# Substitutions in a minibinder against a plasmid antidote protein

The target is the plasmid maintenance system antidote protein from Gammaproteobacteria.

Target sequence: MTYQQHQPPHVGALIYRTYIEPFEHVSANKIASALGVAPSTFNRLLNGKSDLSPEMAVKLSAVLGGSAESWLRLQESYDLWQARQQVNTQSLRRMKFDEPSMSQAATA

Starting binder sequence: MRRFIERELKRVKAEMKTASPGEWRVLKQMEDTLEFYLLIYGEIGEDEEGHDPEEVRRVRRLLRAALRFLTRKLRAVRAAEAA

Folding the sequences together gives this model.
């Protein structure tokens, strides 16, 4: 998927565009109520002020569908994009490991 | 459903290549929505055993509503720019 190479939207923006913006009768407060979370907690997620936790992923999958794993994968994509912008790996080298000691493995 | 979403993604990406800045923003939202659907719901709506037919219908309705809303938004941007 190409969105790992581009700035992906935060999961909160995707939730808003998919479930709230197209529908006149769906509000952030209605979804927060269905999820069993405080409106402030859900609004922080929608506004990109908090990440999608595993607990929230389970709740989202139950209320909006999909799987908790898929919701977490979405958050992971965003986190990895951010980390790749902040971390320079050009100076890092692949670590090499010696062969295991035969005297230690043979003591049984 | 995966095939339909992938066909729509190809169309949206092609339109983005020649889009105005205003059009591009809406087309990007469509691209993001379609990629979201692939990730969250991509296994639902396949012609496979074990999928709940009611869940398939719910997801299809949700996708159509979201795309219809964004298509109206795109048409509004195009109309404003043509004026």
């Amino acid at each position: 998927m190409t969105y790992q190479q581009h700035q992906p939207p935060h999961v909160g923006a995707l939730i808003y565009r998919t479930y709230i913006e197209p529908f006149e009768h769906v509000s952030a407060n209605k979804i927060a109520s269905a999820l069993g979370v405080a409106p402030s907690t859900f609004n922080r997620l929608l506004n990109g002020k908090s990440d999608l936790s595993p607990e929230m992923a389970v709740k989202l999958s139950a209320v909006l569908g999909g799987s908790a794993e898929s919701w977490l994968r979405l958050q992971e994509s965003y986190d990895l994009w951010q980390a790749r912008q902040q971390v320079n790996t050009q100076s890092l080298r692949r670590m090499k490991f010696d062969e295991p000691s035969m005297s230690q493995a043979a003591t049984a | 459903m995966r095939r339909f979403i992938e066909r729509e993604l190809k169309r949206v990406k092609a339109e983005m290549k020649t889009a105005s800045p205003g059009e591009w923003r809406v087309l990007k939202q469509m691209e993001d929505t379609l990629e979201f659907y692939l990730l969250i719901y991509g296994e639902i709506g396949e012609d496979e055993e074990g999928h709940d037919p009611e869940e398939v219908r719910r997801v299809r309705r949700l996708l159509r509503a979201a795309l219809r809303f964004l298509t109206r938004k795109l048409r509004a941007v195009r109309a404003a720019e043509a004026a």

All structures and binding effects described here are computed predictions, and only experiments could confirm them.

## Trial 1: Ile40 to Val

Changing binder Ile40 to Val is expected to reduce affinity relative to the starting design, which remains the incumbent, or best design so far. From the binder's second helix, Ile40 rests against target Ser70 and Trp71. Valine, one carbon smaller, keeps only the Trp71 contact, suggesting that isoleucine's extra reach helps fill this site.

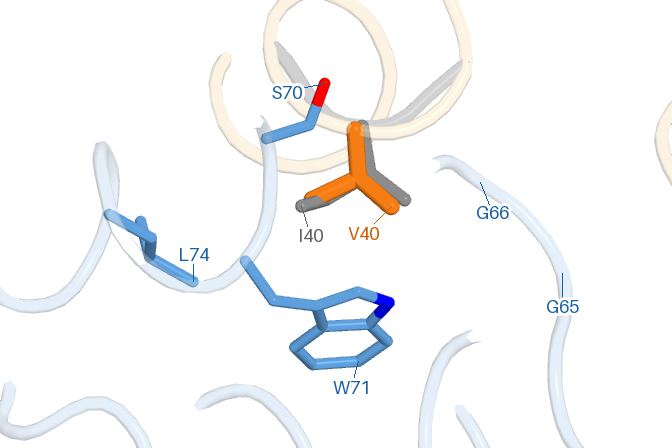
Binder Ile40 to Val near target Ser70, Trp71 and Leu74, with the old side chain gray, the new one orange and target residues blue. Here and below, any dashes link polar atoms that lie close in one sampled model; the discussion ignores those that don't recur across predictions.

## Trial 2: Phe36 to Leu and Ala66 to Lys

With binder Phe36 changed to Leu and Ala66 to Lys, the modelled interface deteriorates sharply. The Phe36 ring, on helix 2, nestles among target Leu14, Thr18, Tyr19, Trp71 and Leu74, whereas leucine reaches only Leu14. Binder Gln29 also loses contact with target Arg17.

On helix 3, Ala66 only grazes target Thr18 and Pro22. Lysine lies against both, hydrogen-bonds to the target's Arg17 backbone and forms a salt bridge with its Glu21. The lost aromatic packing probably outweighs these gains, although the pairing prevents a firm assignment.

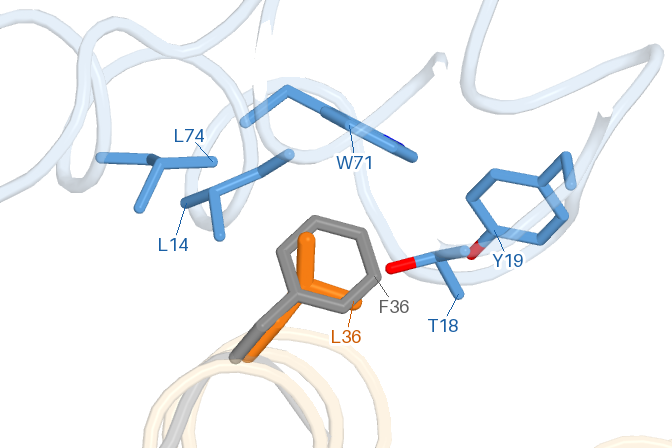
Binder Phe36 to Leu with target Leu14, Thr18, Tyr19, Trp71 and Leu74.

## Trial 3: Leu39 to Lys

The substitution of Leu39 to Lys, on binder helix 2, is predicted to be neutral, so the incumbent stands. Both residues make a backbone hydrogen bond to target Ser70. Lysine trades leucine's packing against target Arg73 and Leu74 for a hydrogen bond to target Ser77, and the exchange appears roughly even.

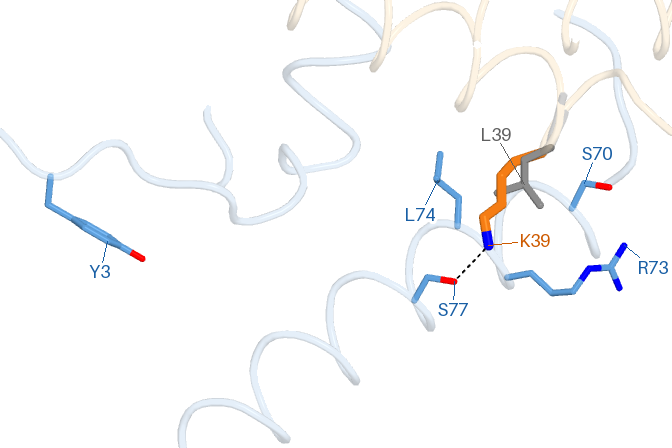
Binder Leu39 to Lys beside target Ser70, Arg73, Leu74 and Ser77.

## Trial 4: Phe36 to Gln

Changing binder Phe36 to Gln is predicted to destabilize the complex. Glutamine retains target Leu14 and Leu74 and adds packing and a hydrogen bond at the target's Pro9, the latter to its backbone, but gives up target Thr18, Tyr19 and Trp71.

The binder also shifts. Its Tyr37 now touches target Leu14 and hydrogen-bonds to target Thr18, and its Ile40 reaches target Leu74. Meanwhile, binder Asp32 loses its salt bridge with target Arg17, and binder Tyr41 leaves target Gly65. A flexible amide seems a poor replacement for a ring in these largely hydrophobic surroundings.

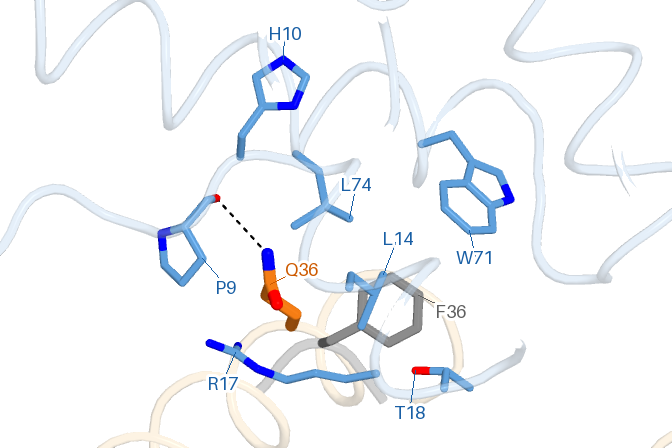
Binder Phe36 to Gln among target Pro9, Leu14, Thr18, Trp71 and Leu74.

## Trial 5: Leu38 to Ile and Tyr41 to Leu

For Leu38 to Ile together with Tyr41 to Leu, both on binder helix 2, the predicted effect is negative. Position 38 has no lasting target contact either way. Tyr41 hydrogen-bonds to target Tyr19 and the Leu64 backbone while lying over target Gly65 and Gly66, and leucine keeps none of this.

Binder Glu43 gains hydrogen bonds to target Ser67 and Ser70, and binder Ile44 meets target Gly66, but these apparently fail to make up for the tyrosine.

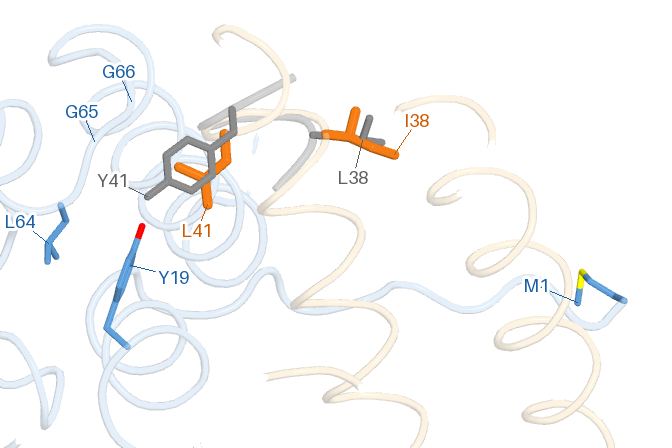
Binder Tyr41 to Leu and Leu38 to Ile with target Tyr19, Leu64, Gly65 and Gly66.

## Trial 6: Ile40 to Val and Arg58 to Gln

Combining binder Ile40 to Val with Arg58 to Gln is predicted to be deleterious. Valine again holds target Trp71 and loses Ser70. On helix 3, Arg58 brushes target Val63, Leu64 and Gly65, while glutamine makes no persistent contact. Binder Tyr41 gains packing against target Tyr19. Because the valine is unfavorable alone, it could account for this result without any harm from the glutamine.

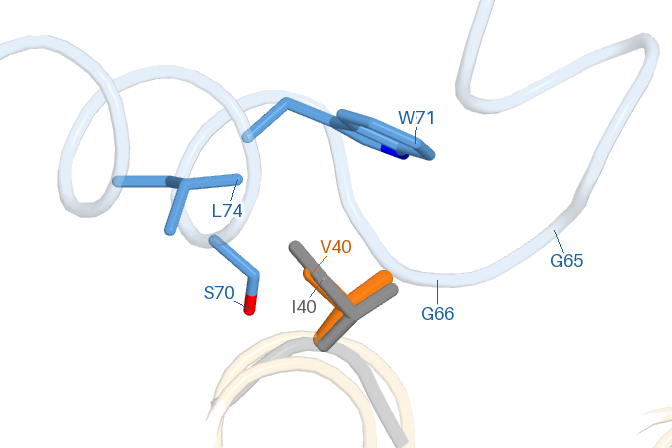
Binder Ile40 to Val beside target Gly65, Gly66, Ser70, Trp71 and Leu74.

## Trial 7: Lys13 to Glu

Changing binder Lys13 to Glu leaves predicted affinity about the same. Neither side chain engages the target from this position on helix 1, which may be why even a charge reversal is tolerated. The substitution is not kept.

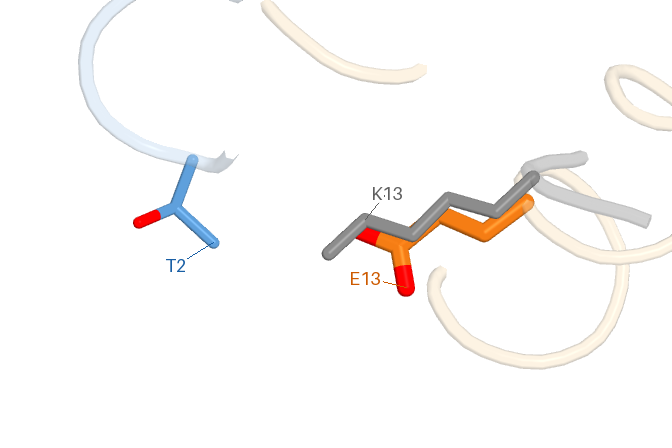
Binder Lys13 to Glu with target Thr2.

## Trial 8: Glu35 to Lys

The predicted effect of binder Glu35 to Lys is neutral, and the incumbent stays. Although position 35 adjoins Phe36, neither residue there makes a stable target contact. Successive side chains in a helix point about a hundred degrees apart, so sequence neighbors can have very different roles.

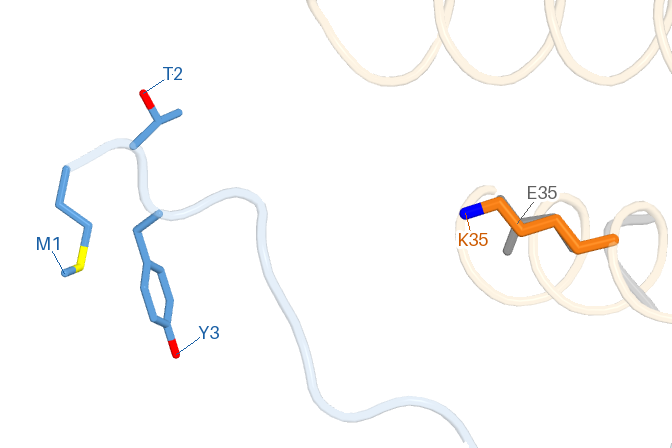
Binder Glu35 to Lys with target Met1, Thr2 and Tyr3.

## Trial 9: Arg58 to Asn

Changing binder Arg58 to Asn is expected to leave affinity essentially unchanged, and it is not adopted. Arginine's glancing contact with target Val63, Leu64 and Gly65 disappears, as does the packing of binder Tyr41 against target Gly66. These contacts seem to contribute little in this design.

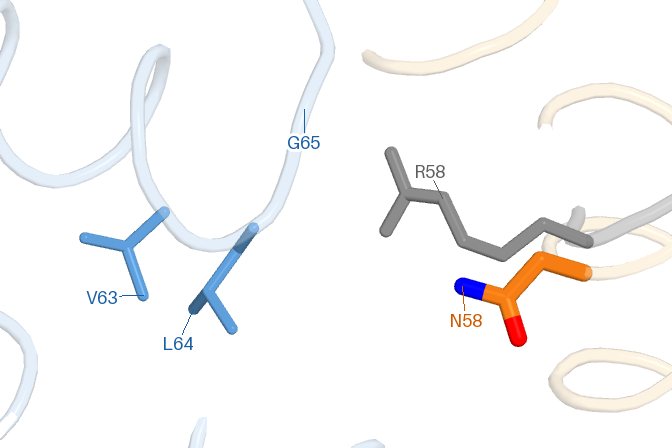
Binder Arg58 to Asn near target Val63, Leu64 and Gly65.

## Trial 10: Arg58 to Thr

Binder Arg58 to Thr is expected to reduce affinity. Threonine loses the same faint contacts with target Val63, Leu64 and Gly65 as asparagine does, so the contacts do not explain the difference. Threonine's branching close to the backbone may fit this part of helix 3 poorly, but that is conjecture.

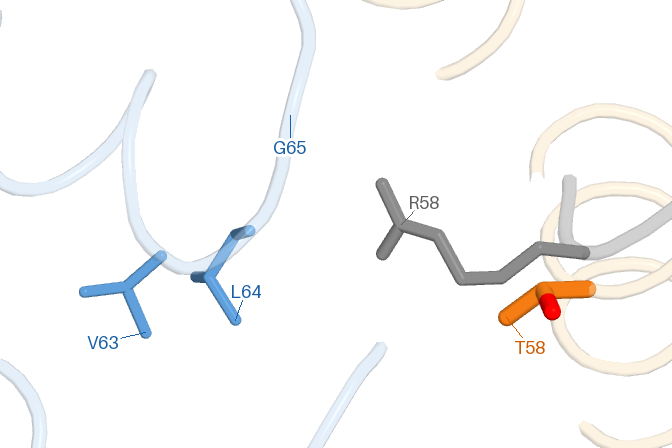
Binder Arg58 to Thr near target Val63, Leu64 and Gly65.

## Trial 11: Tyr41 to Ile

When binder Tyr41 changes to Ile, the modelled interface deteriorates. The hydrogen bonds to target Tyr19 and the Leu64 backbone vanish, along with packing over target Gly65 and Gly66. Neighboring binder Ile40 also disengages from target Ser70 and Trp71, though binder Leu39 gains packing against Ser70 and binder Glu43 hydrogen-bonds to target Ser67.

This single substitution supports the reading of trial 5: the site appears to favor a flat ring tipped with a hydroxyl, which neither aliphatic residue offers.

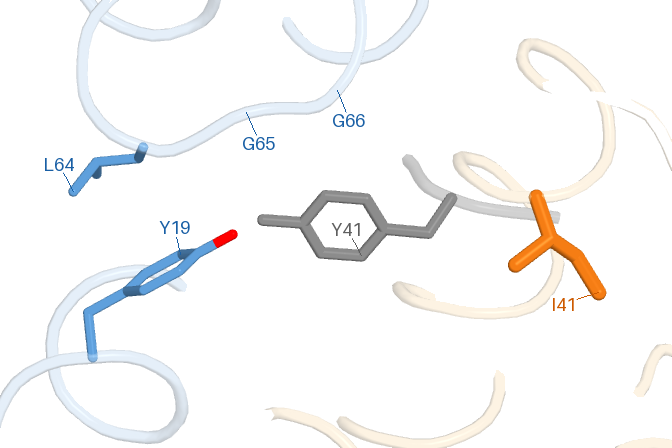
Binder Tyr41 to Ile with target Tyr19, Leu64, Gly65 and Gly66.

## Trial 12: Ala66 to Thr and Phe69 to Leu

Together, Ala66 to Thr and Phe69 to Leu on binder helix 3 are expected to enhance affinity, and both enter the new incumbent. Where alanine only skims the target, threonine leans on target Arg17 and hydrogen-bonds to the Thr18 backbone. Leu69 preserves phenylalanine's contacts with target Glu21 and Pro22. Target Arg17 also gains packing from binder Leu70, while losing its salt bridge with binder Asp32.

A small hydroxyl-bearing side chain meeting the target backbone is a plausible source of the gain, but neither substitution is tested alone.

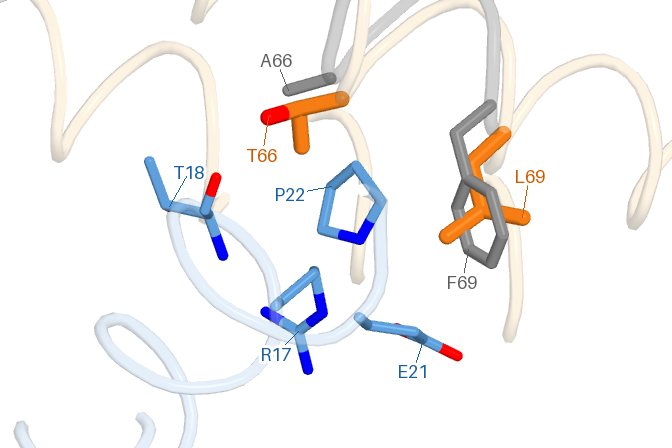
Binder Ala66 to Thr and Phe69 to Leu with target Arg17, Thr18, Glu21 and Pro22.

## Trial 13: Arg58 to Trp and Thr66 to Tyr

Changing binder Arg58 to Trp and Thr66 to Tyr is predicted to destabilize the complex severely. In the new incumbent, Arg58 hydrogen-bonds to the backbone of target Leu64, whereas tryptophan merely rests against that residue. Tyr66 touches target Arg17 and Pro22 but lacks threonine's bond to the Thr18 backbone. Binder Leu62 gains target Thr18, and binder Leu70 loses target Arg17.

Exchanging hydrogen bonds for bulk may be the problem, though each position's share is unknown.

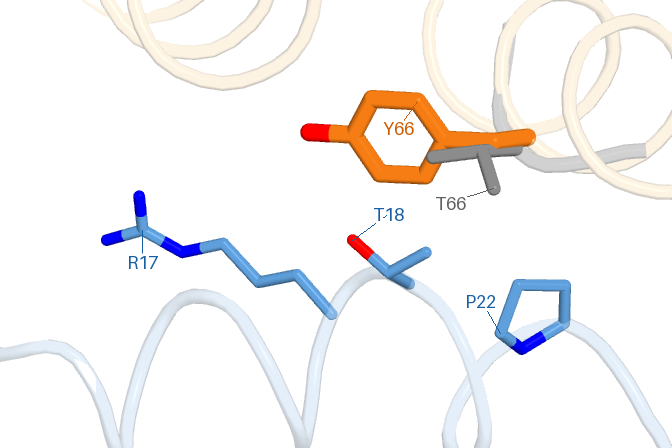
Binder Thr66 to Tyr beside target Arg17, Thr18 and Pro22.

## Trial 14: Glu35 to Tyr

Binder Glu35 to Tyr is predicted to be neutral and is not carried forward. Like glutamate and lysine, tyrosine finds no consistent partner on the target. Tolerance of acidic, basic and aromatic residues suggests that position 35 lies outside the working interface.

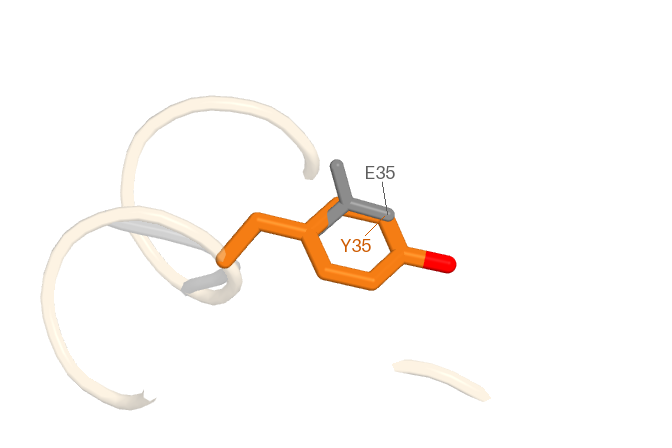
Binder Glu35 to Tyr, with no target residue near enough to be drawn.

## Trial 15: Ile40 to Lys and Leu70 to Pro

For binder Ile40 to Lys with Leu70 to Pro, the predicted effect is strongly negative. In the incumbent, Ile40 meets target Ser70 and Trp71, and binder Leu70 meets target Arg17. The variant cannot be placed reliably on the target, so its contacts are unknown. Lysine may bury a charge and proline may disrupt helix 3, and either or both could be responsible.

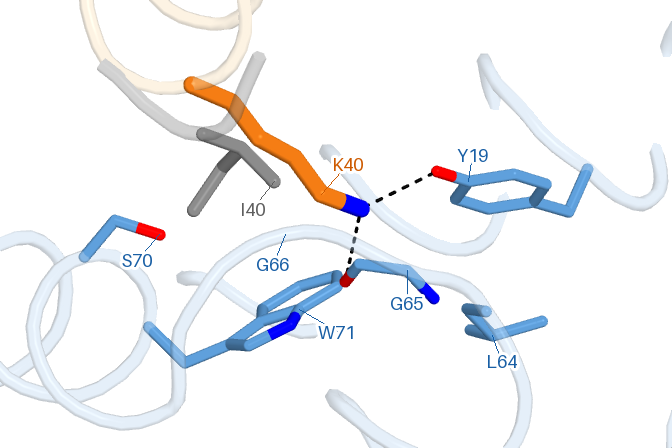
Binder Ile40 to Lys with target Tyr19, Leu64, Ser70 and Trp71.

## Trial 16: Tyr37 to Phe

With binder Tyr37 changed to Phe, the modelled interface improves, and this variant becomes the incumbent. Both rings sit against target Thr18 from helix 2, so the contacts offer no explanation. One possibility is that removing the hydroxyl avoids the cost of partly burying a polar group without a partner.

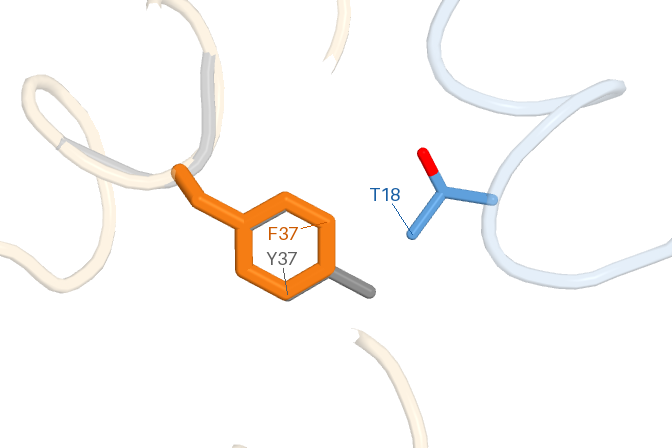
Binder Tyr37 to Phe beside target Thr18.

## Trial 17: Asp32 to Asn and Phe36 to Asn

Changing both Asp32 and Phe36 to Asn on binder helix 2 is predicted to be highly deleterious. Position 32 loses its contact with target Pro9, and Asn36 retains only target Leu14 from the ring's broad footprint. Binder Ile40 also loses target Ser70, while binder Thr66 and Leu70 stop packing against target Arg17. The missing ring is the likeliest cause, given trials 2 and 4, but Asn32 may contribute.

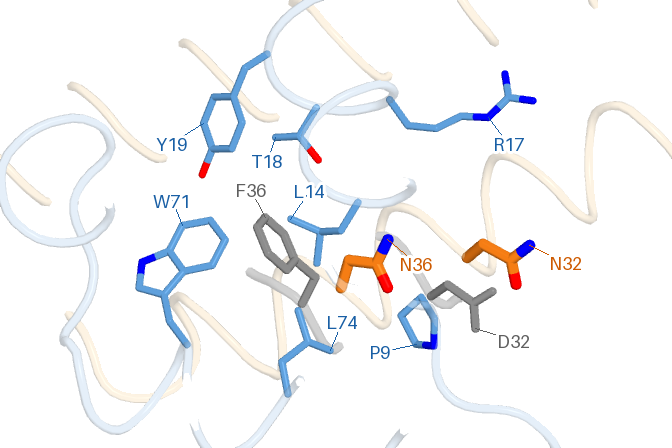
Binder Asp32 to Asn and Phe36 to Asn with target Pro9, Leu14, Thr18, Tyr19, Trp71 and Leu74.

## Trial 18: Ile40 to Thr

Binder Ile40 to Thr is expected to reduce affinity. Isoleucine's packing against target Ser70 and Trp71 fades to marginal contact with these and nearby residues, and binder Tyr41 loses its packing against target Leu64. Threonine resembles valine in size and is more polar, so both results point to a need for a larger hydrophobic side chain.

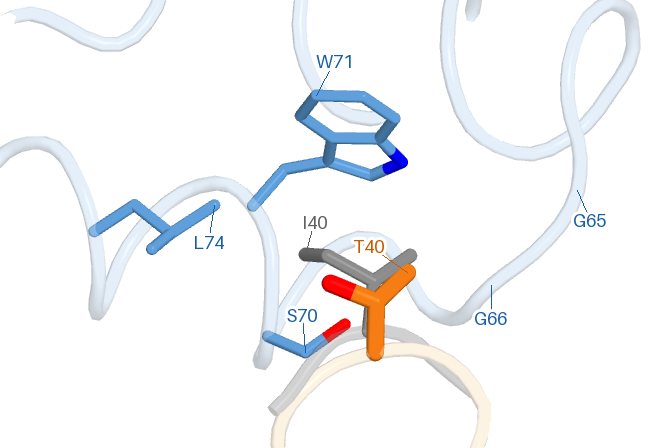
Binder Ile40 to Thr among target Gly65, Gly66, Ser67, Ser70, Trp71 and Leu74.

## The final design and what the target favors

The best design is the incumbent from trial 16, carrying Tyr37 to Phe, Ala66 to Thr and Phe69 to Leu. Together they are predicted to stabilize the complex greatly relative to the start, and the interface is modelled with confidence.

Final binder sequence: MRRFIERELKRVKAEMKTASPGEWRVLKQMEDTLEFFLLIYGEIGEDEEGHDPEEVRRVRRLLRATLRLLTRKLRAVRAAEAA

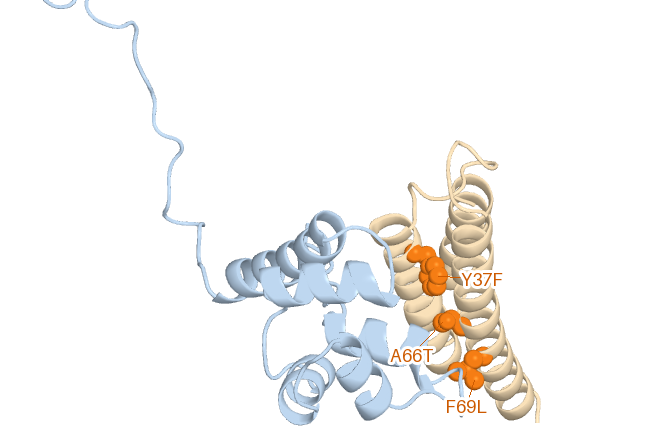
The final complex, with the target pale blue, the binder pale orange and the substituted side chains Phe37, Thr66 and Leu69 as orange spheres.

On binder helix 2, the predictions favor phenylalanine at 36 to span target Leu14, Thr18, Tyr19, Trp71 and Leu74, and isoleucine at 40 to reach target Ser70 and Trp71. They favor tyrosine at 41, which hydrogen-bonds to target Tyr19 and the Leu64 backbone, but phenylalanine at 37, where the ring simply lies against target Thr18.

On helix 3, they favor threonine at 66, bonded to the target's Thr18 backbone, in combination with leucine at 69 against target Glu21 and Pro22. Binder Leu62 and Ala65 cover target Phe23, and binder Lys73 forms a salt bridge with target Glu21, although no trial tests their importance.

Binder positions 13, 35 and 39 tolerate the replacements tried, while the result at 58 depends on the residue. The predictions argue against nonaromatic residues at 36, smaller or polar ones at 40, and aliphatic ones at 41. Paired substitutions also caution against bulky aromatics at 58 and 66 and proline within helix 3. Overall, the predictions favor preserving the aromatic and hydrophobic center on helix 2, since new polar contacts do not make up for its loss in any of these trials.